Mutations in a nanobody designed against a Thermoleophilia monooxygenase

The target was an antibiotic biosynthesis monooxygenase from Thermoleophilia, possibly a single domain of it.

Target sequence: MIIVIARFRPHPDRREELVALLAEVQEASRRDDGCLDYGYFSEVVDPTSFIAVEEWRDREALDGHLRQDHVARLVAALPQLGDGRPEIQVHEIASSGPMQVPT

Starting nanobody (VHH), numbered sequentially along the chain: QVQLQESGGGLVQAGGSLRLSCAASGTFLGPYLEGWYRQAPGKEREFVAAITSSGTTLYADSVKGRFTISRDNAKNTVYLQMNSLKPEDTAVYYCAVAVISPPLLILWSYWGQGTQVTVSS

Predicted structure:
């Protein structure tokens, strides 16, 4: 299982345009093969701080996603709609499960 | 190490045409996006056109129908055919490549030095 965390900011004058594009990419990405979860979020305290949280079945699923046209559209737009370089981390997950609550 | 070299810029009258070229010295592994961006004096850099490794093309609305992006894989070269040029197309045009593959997930990792396009009225 692969977790992708991306952190980025909109250009001050292009926030609405970026959000519209992110909504389209989110919808399309959730349909990509091997997508277990996919979402864009803004920070509650600093709404100019955006985070993507993505969960993929395996490396092959992530690689397939990265070839999709909706990813290419986002990548093409980021130099113009984003402020600065995105910070993207890919985590290979050894184990996962719900948090256990003592009974 | 990949380097990008733009060519084909210059001075042209409004309504004229130019063809920009971007030659890459090297190869990219996995999916990638090759594109053109432009920056006029005192303005933000803007997207012009891009082509994916699979051949899908993307255009900014301001250039649709006038500009065509293409790739010659044998020459490792991307072309931007610019027709019906307007004074507002005057800018420095940058070739860029984004590699879209782990562990090289680096957006817009390679930029050319730019080529000037000047469209006179």
């Amino acid at each position: 299982m692969i977790i992708v965390i991306a952190r980025f900011r909109p250009h001050p004058d292009r926030r609405e345009e970026l959000v519209a594009l992110l909504a389209e990419v989110q919808e399309a990405s959730r349909r990509d093969d091997g997508c277990l979860d996919y979402g864009y979020f803004s920070e509650v305290v600093d709404p100019t701080s955006f985070i993507a949280v993505e969960e993929w079945r395996d490396r092959e699923a992530l690689d397939g996603h990265l070839r999709q046209d909706h990813v290419a559209r986002l990548v093409a737009a980021l130099p113009q709609l984003g402020d600065g370089r995105p910070e993207i981390q890919v985590h290979e997950i050894a184990s996962s499960g719900p948090m256990q609550v003592p009974t | 190490q990949v380097q990008l070299q733009e060519s084909g810029g210059g001075l042209v009258q409004a309504g004229g045409s130019l063809r920009l070229s971007c030659a890459a010295s090297g190869t990219f592994l996995g999916p990638y996006l090759e594109g053109w961006y432009r920056q006029a004096p005192g303005k933000e850099r803007e997207f012009v056109a891009a082509i994916t490794s699979s051949g899908t093309t993307l255009y900014a609305d301001s250039v649709k129908g006038r500009f065509t992006i293409s790739r010659d894989n044998a020459k490792n070269t991307v072309y931007l055919q610019m027709n019906s040029l307007k004074p507002e197309d005057t800018a420095v045009y940058y070739c860029a490549v984004a590699v879209i593959s782990p562990p090289l997930l680096i957006l817009w990792s390679y930029w050319g030095q730019g080529t000037q396009v000047t469209v006179s009225s």

All structures and outcomes described here came from computational prediction rather than measurement.

For the first candidate, L33F+L58A+L107I, the predicted effect on binding was strongly unfavorable. In the starting design, which served as the template, the binder's Leu33 (CDR1) lay against target Val75 and Ala76, Leu58 (CDR2) against target Ala72 and Arg73, and Leu107 (CDR3) against target Val75 and Pro86. The candidate could not be placed reliably, perhaps because several nonpolar contacts with one target helix changed together.

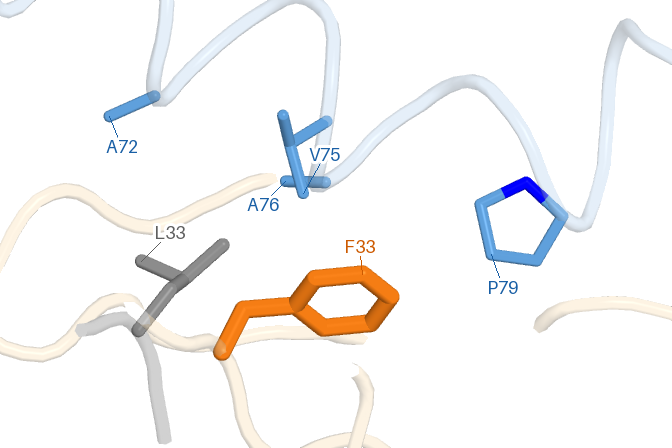
L33F near target Ala72, Val75, Ala76 and Pro79, with the old side chain in gray, the new one in orange and target residues in blue. Throughout, dashed lines are the polar contacts of just the one model drawn; the text goes by what most predictions agree on, which may be fewer bonds.

In the model, L33Y+T52S+P102L appeared to leave the binder much worse at binding the target. Besides replacing Leu33, it altered Thr52 (CDR2), which had grazed target Ala72, and Pro102 (CDR3), which had rested on target Leu66. No dependable complex emerged, and the individual effects could not be separated.

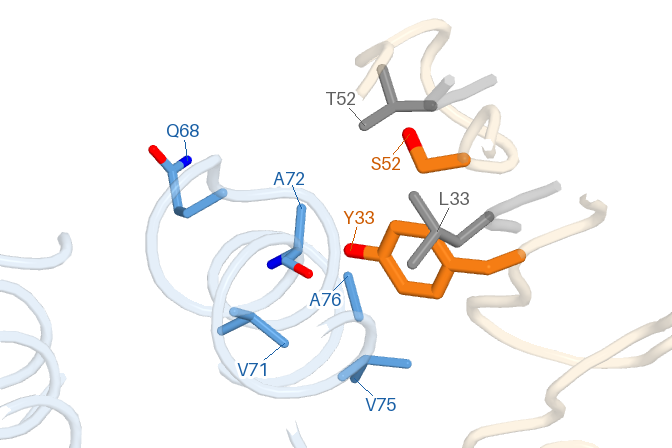
L33Y and T52S with target Gln68, Val71, Ala72, Val75 and Ala76.

The predicted affinity of L58Y probably sank below that of the template. This mutation alone left the binding orientation uncertain, suggesting that the surface formed by target Ala72 and Arg73 accommodated leucine more readily than a larger, rigid aromatic ring.

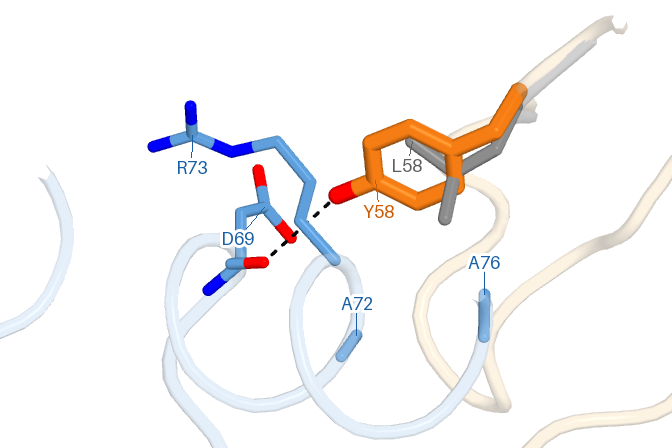
L58Y beside target Asp69, Ala72, Arg73 and Ala76.

With L33F+P102S+I106T, modelled binding held steady, and the template was retained. Phe33 kept the contacts with target Val75 and Ala76 and also reached Ala72, so phenylalanine could fit here. In CDR3, Ser102 lost proline's contact with target Leu66, and Thr106 lost isoleucine's marginal one with target Arg85. Gains elsewhere, including binder Trp111 against target Pro79, may have offset these and other losses.

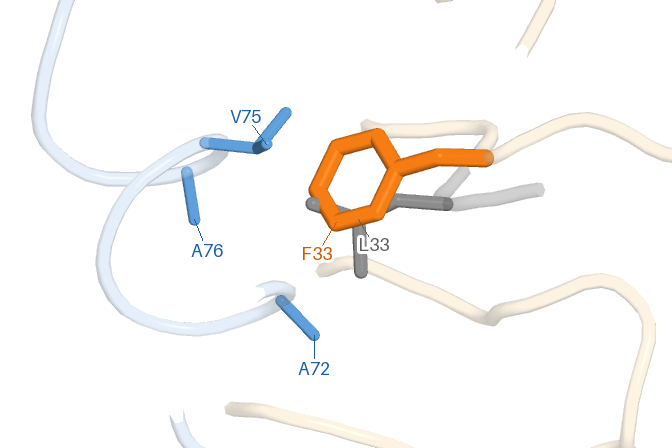
L33F facing target Ala72, Val75 and Ala76.

The computed verdict on L33I+T56E+L58Y+L107I was strongly unfavorable, and its position on the target was unresolved. Binder Thr56 (CDR2) had hydrogen-bonded to target Asp69, so glutamate there could have brought like charges together. The candidate also carried L58Y, which had already been detrimental alone.

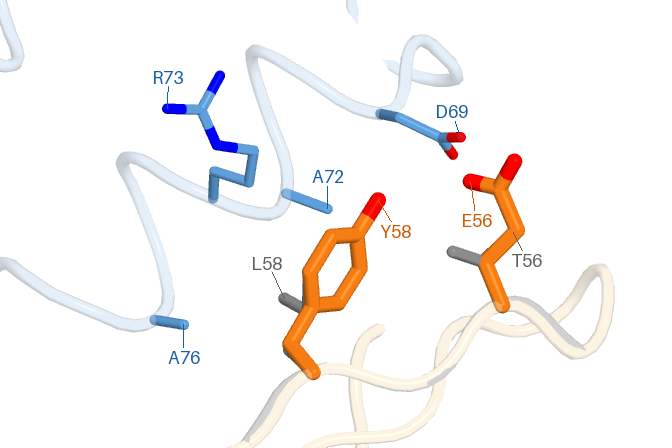
L58Y and T56E, overlaid on the earlier design's pose, with target Asp69, Ala72, Arg73 and Ala76.

T52R appeared, in the model, to make the binder worse at binding. Where threonine had only brushed target Ala72, arginine lay against Ala72 and Arg67 and hydrogen-bonded to the Arg67 backbone. However, binder Pro31 lost its contact with that arginine, and binder Phe47 lost a backbone hydrogen bond to target Gln80. Those losses, or the positive charge placed beside target Arg67, may have outweighed the new contacts.

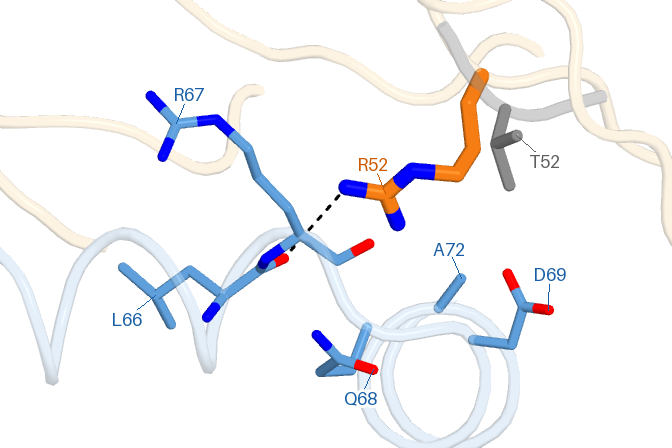
T52R among target Leu66, Arg67, Gln68, Asp69 and Ala72.

The computed affinity of L33Q+L58I+I106V+L107R probably fell below the template's. Polar glutamine and charged arginine replaced the binder leucines that had covered target Val75, a plausible cost on a nonpolar surface. Without a credible model of the complex, this remained an inference.

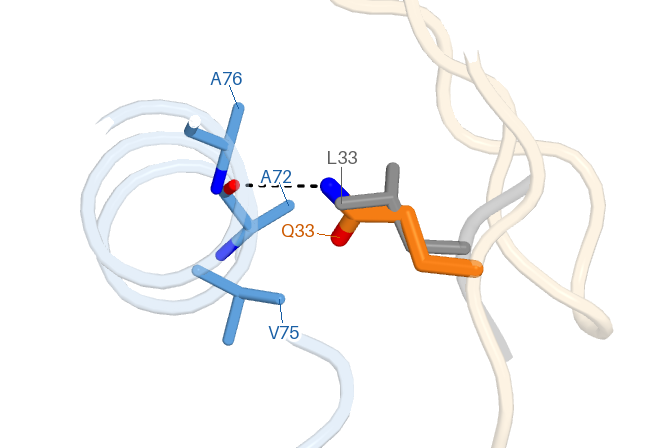
L33Q next to target Ala72, Val75 and Ala76.

With P31L+L33Q+L58S+W108F, predicted binding dropped sharply and no orientation was well supported. Binder Trp108 (CDR3) had lain across target Val75, Ala76 and Pro79 and hydrogen-bonded to the Val75 backbone, a bond that a phenylalanine ring cannot donate. The candidate also made binder positions 33 and 58 polar and replaced Pro31 (CDR1), so several causes were possible.

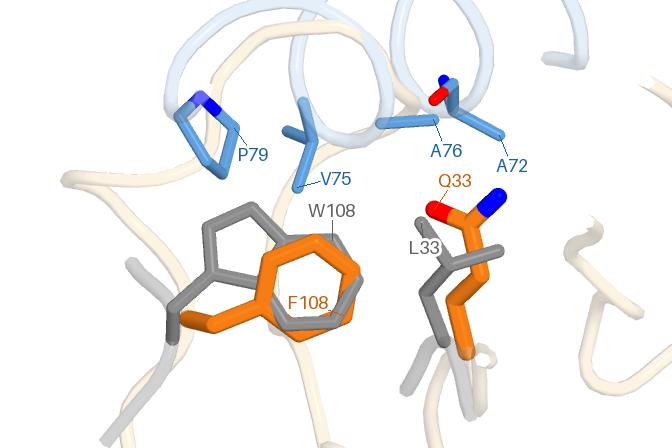
W108F and L33Q, overlaid on the earlier design's pose, with target Ala72, Val75, Ala76 and Pro79.

For L58M+P102E+L107I, the predicted effect was neutral, and the mutations were not kept. Met58 preserved the contacts with target Ala72 and Arg73, presumably because methionine is flexible, nonpolar and close to leucine in size. Glu102 lost touch with target Leu66. Ile107 shifted from target Val75 and Pro86 to Arg85, while the binder's neighboring Ile106 took up contacts with target Val75 and Ile88.

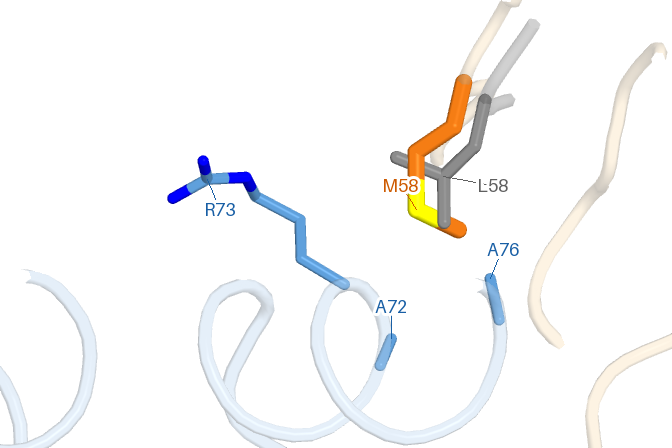
L58M with target Ala72, Arg73 and Ala76.

In the model, S53D appeared to leave the binder better at binding, and this candidate became the template. Ser53 (CDR2) had made no persistent contact, whereas aspartate just reached target Arg67. Attraction between opposite charges, which does not require close packing, was a likely explanation.

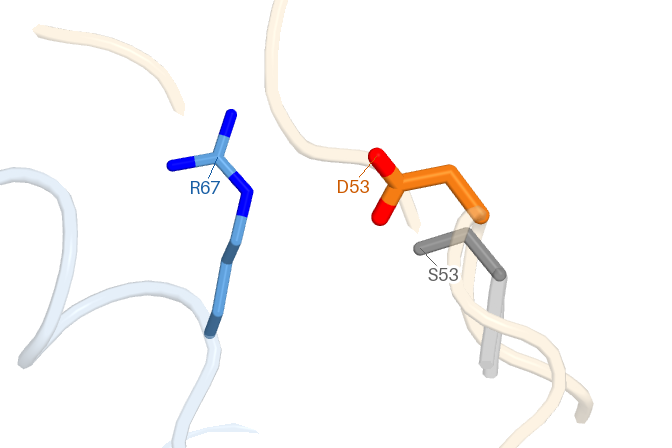
S53D and target Arg67.

The predicted affinity of L33Y+T56A+P103A+S109A probably sank far below that of the new template, and the complex was poorly defined. Alanine removed the side chain with which Ser109 (CDR3) had hydrogen-bonded to target Arg85, and replaced Thr56 and Pro103, which had lightly touched target Asp69 and Ile88, respectively. Tyrosine at binder position 33 again accompanied a large decline, though not in isolation.

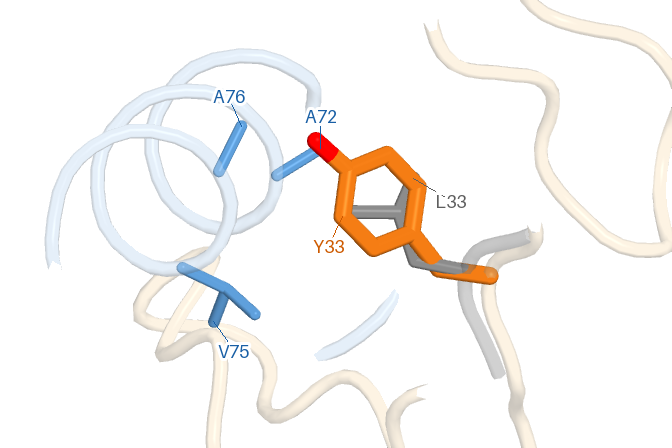
L33Y, overlaid on the earlier design's pose, with target Ala72, Val75 and Ala76.

With A98I+I100F+I106T, all in CDR3, modelled binding rose, and the mutations were carried forward. Ala98 had scarcely reached target Val75, but the larger isoleucine packed against both Val75 and Pro79. Phe100 maintained the contacts with target Leu66 and Val75, and Thr106 gained one with target Arg85. Binder Trp108 moved from target Val75 to Arg85, giving up its hydrogen bond. Fuller coverage of the nonpolar helix face may have helped, although no single mutation could be credited.

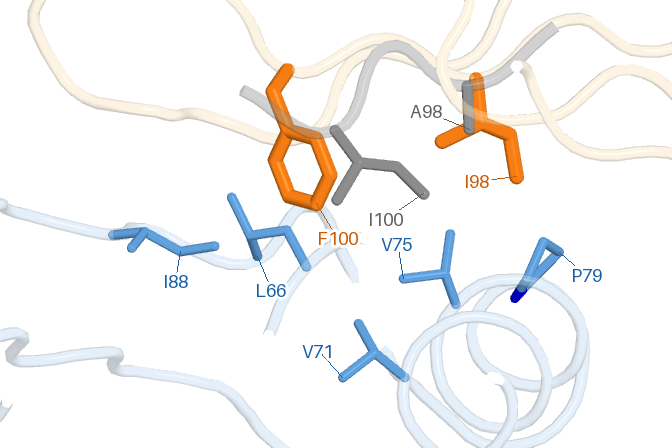
I100F and A98I with target Leu66, Val71, Val75, Pro79 and Ile88.

The computed verdict on L105P was neutral, leaving the template unchanged. Leu105 (CDR3) had contacted target Leu62, Ile88 and Val90, and the more compact proline kept the latter two. Reaching target Leu62 therefore seemed dispensable.

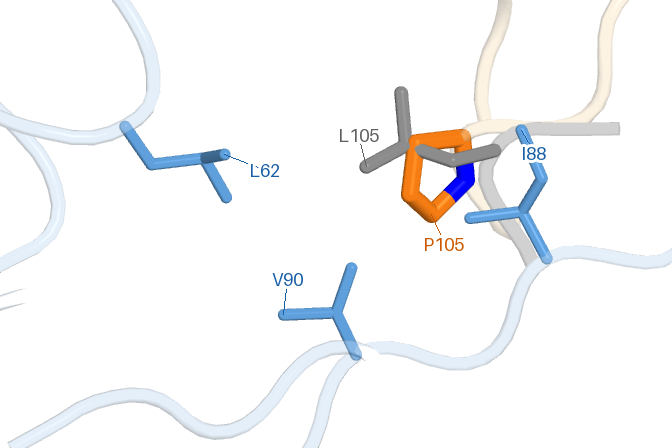
L105P near target Leu62, Ile88 and Val90.

L33Y+L107M+W108E appeared to leave the modelled binder much worse at binding. Tyr33 abandoned target Val75 and Ala76 for Val71 and Ala72 and hydrogen-bonded to the target's Leu66 backbone. Met107 exchanged target Pro86 for Ile88 and a backbone hydrogen bond with Arg85. Glu108 made no lasting contact, despite a charge complementary to target Arg85, which tryptophan had touched. The new hydrogen bonds apparently did not compensate for the displaced packing.

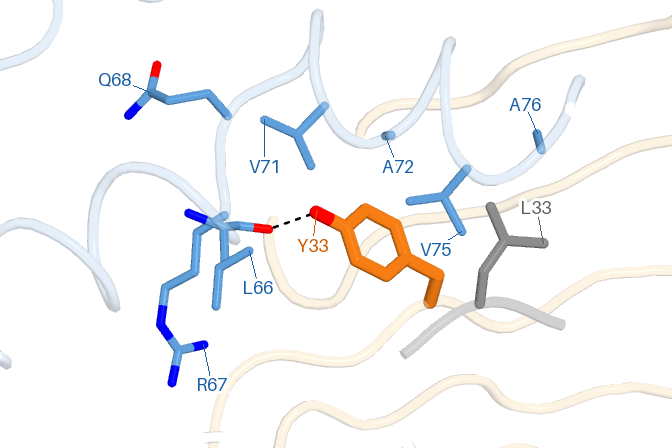
L33Y with target Leu66, Arg67, Gln68, Val71, Ala72, Val75 and Ala76.

The modelled affinity of Y32R+L33A+L58V probably fell well below the template's, with no reliable placement on the target. Binder Tyr32 (CDR1) had made no stable contact, but shortening both leucines would be expected to reduce coverage of target Ala72, Arg73, Val75 and Ala76.

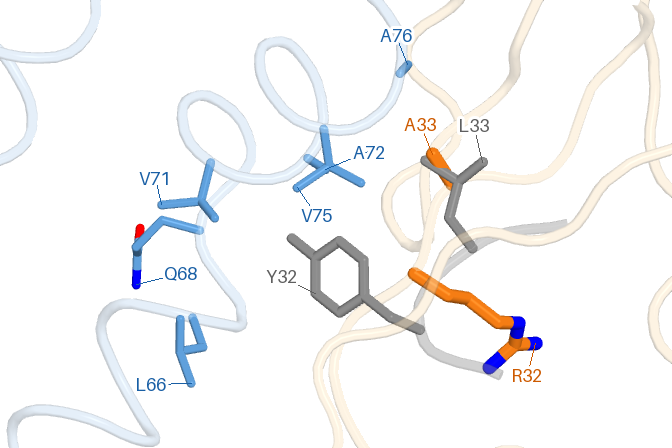
L33A and Y32R with target Leu66, Gln68, Val71, Ala72, Val75 and Ala76.

With S54V, predicted binding held steady, and the template stood. Valine at this CDR2 position leaned on target Arg67, which serine had not consistently touched, but that added contact brought no evident benefit by itself.

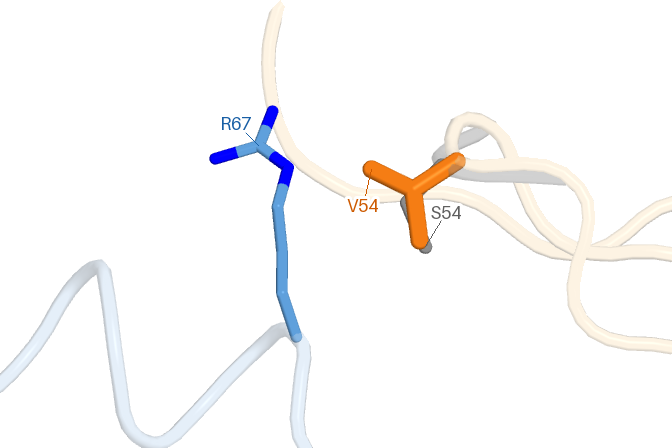
S54V and target Arg67.

For F28L+S54V+L105P+W108D, the predicted effect was favorable, and this candidate became the template. Asp108 replaced tryptophan's packing on target Arg85 with a salt bridge. Pro105 lay against target Ile88 and Gln89 and formed a backbone-to-backbone hydrogen bond with Ile88, while Val54 again touched target Arg67. Position 28 (CDR1) made no steady contact before or after. Because S54V and L105P had each been neutral alone, the salt bridge was an attractive explanation, but F28L or a joint effect could not be excluded. Glutamate at 108 had formed no such bridge, possibly owing to its greater length or its accompanying mutations.

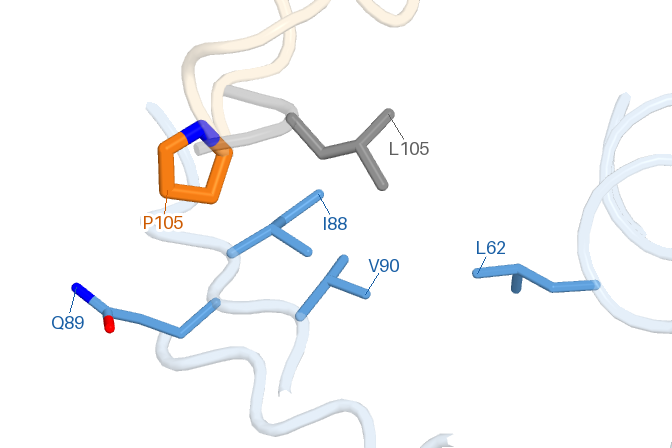
L105P with target Leu62, Ile88, Gln89 and Val90.

In the model, G30N+E34M+P103E appeared to leave the binder better at binding, and it replaced the template. None of the new side chains, at 30 and 34 in CDR1 and 103 in CDR3, held a contact with the target, and Gly30 had only grazed target Arg67. Instead, binder Tyr32 gained packing on target Val75 and a hydrogen bond to the Leu66 backbone, and framework Arg45 bonded to target Gln80. Binder Pro31 left target Leu66 and Arg67, and Leu33 left target Ala72. CDR1 may have rearranged, but the contacts did not show which mutation was responsible.

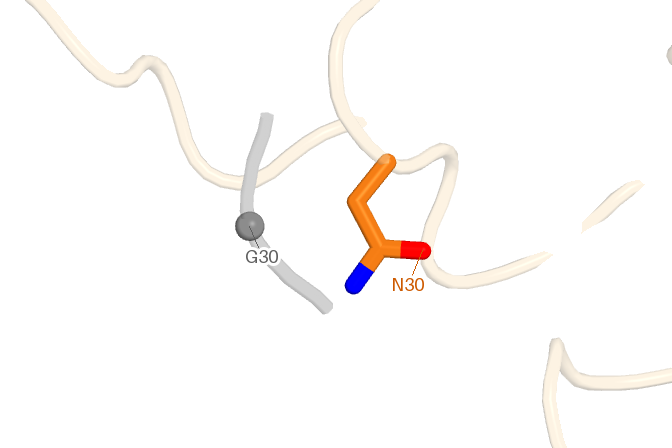
G30N, with the previous binder overlaid on the new pose and no target residue near enough to be drawn.

This last candidate was the best overall, with a confidently modelled interface and predicted binding far better than that of the starting design. It carried F28L+G30N+E34M+S53D+S54V+A98I+I100F+P103E+L105P+I106T+W108D.

Final sequence: QVQLQESGGGLVQAGGSLRLSCAASGTLLNPYLMGWYRQAPGKEREFVAAITDVGTTLYADSVKGRFTISRDNAKNTVYLQMNSLKPEDTAVYYCAVIVFSPELPTLDSYWGQGTQVTVSS

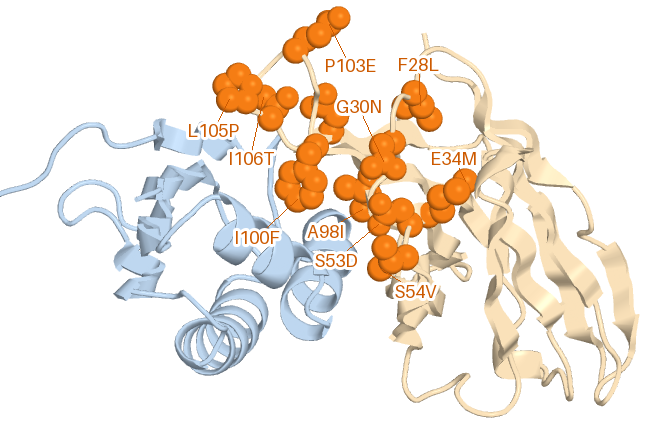
The final complex, with the target in pale blue, the binder in pale orange and side chains that differ from the start as orange spheres.

Overall, the predictions favored nonpolar coverage of the target helix face at Ala72, Val75, Ala76 and Pro79. In the final binder this came from Tyr32, Leu33, Leu58, Ile98 and Leu107, together with framework Phe47 and Trp111. Binder positions 33 and 58 suited leucine, with phenylalanine and methionine, respectively, tolerated in some combinations. Binder Tyr32 and Tyr37 added hydrogen bonds to the target backbone, and Arg45 engaged target Gln80. In CDR3, Phe100 ended against target Ile88, while Pro105 and Leu107 paired backbone to backbone with target Ile88 and Pro86.

Around this nonpolar core, the predictions favored aspartates at binder positions 53 and 108, which formed salt bridges with target Arg67 and Arg85 in the final model. They disfavored arginine at binder position 52 and tyrosine at 58, each tested alone. Candidates with tyrosine, glutamine, isoleucine or alanine at 33, or with small or β-branched residues at 58, were also consistently predicted to bind worse, although those mutations were only examined in combination.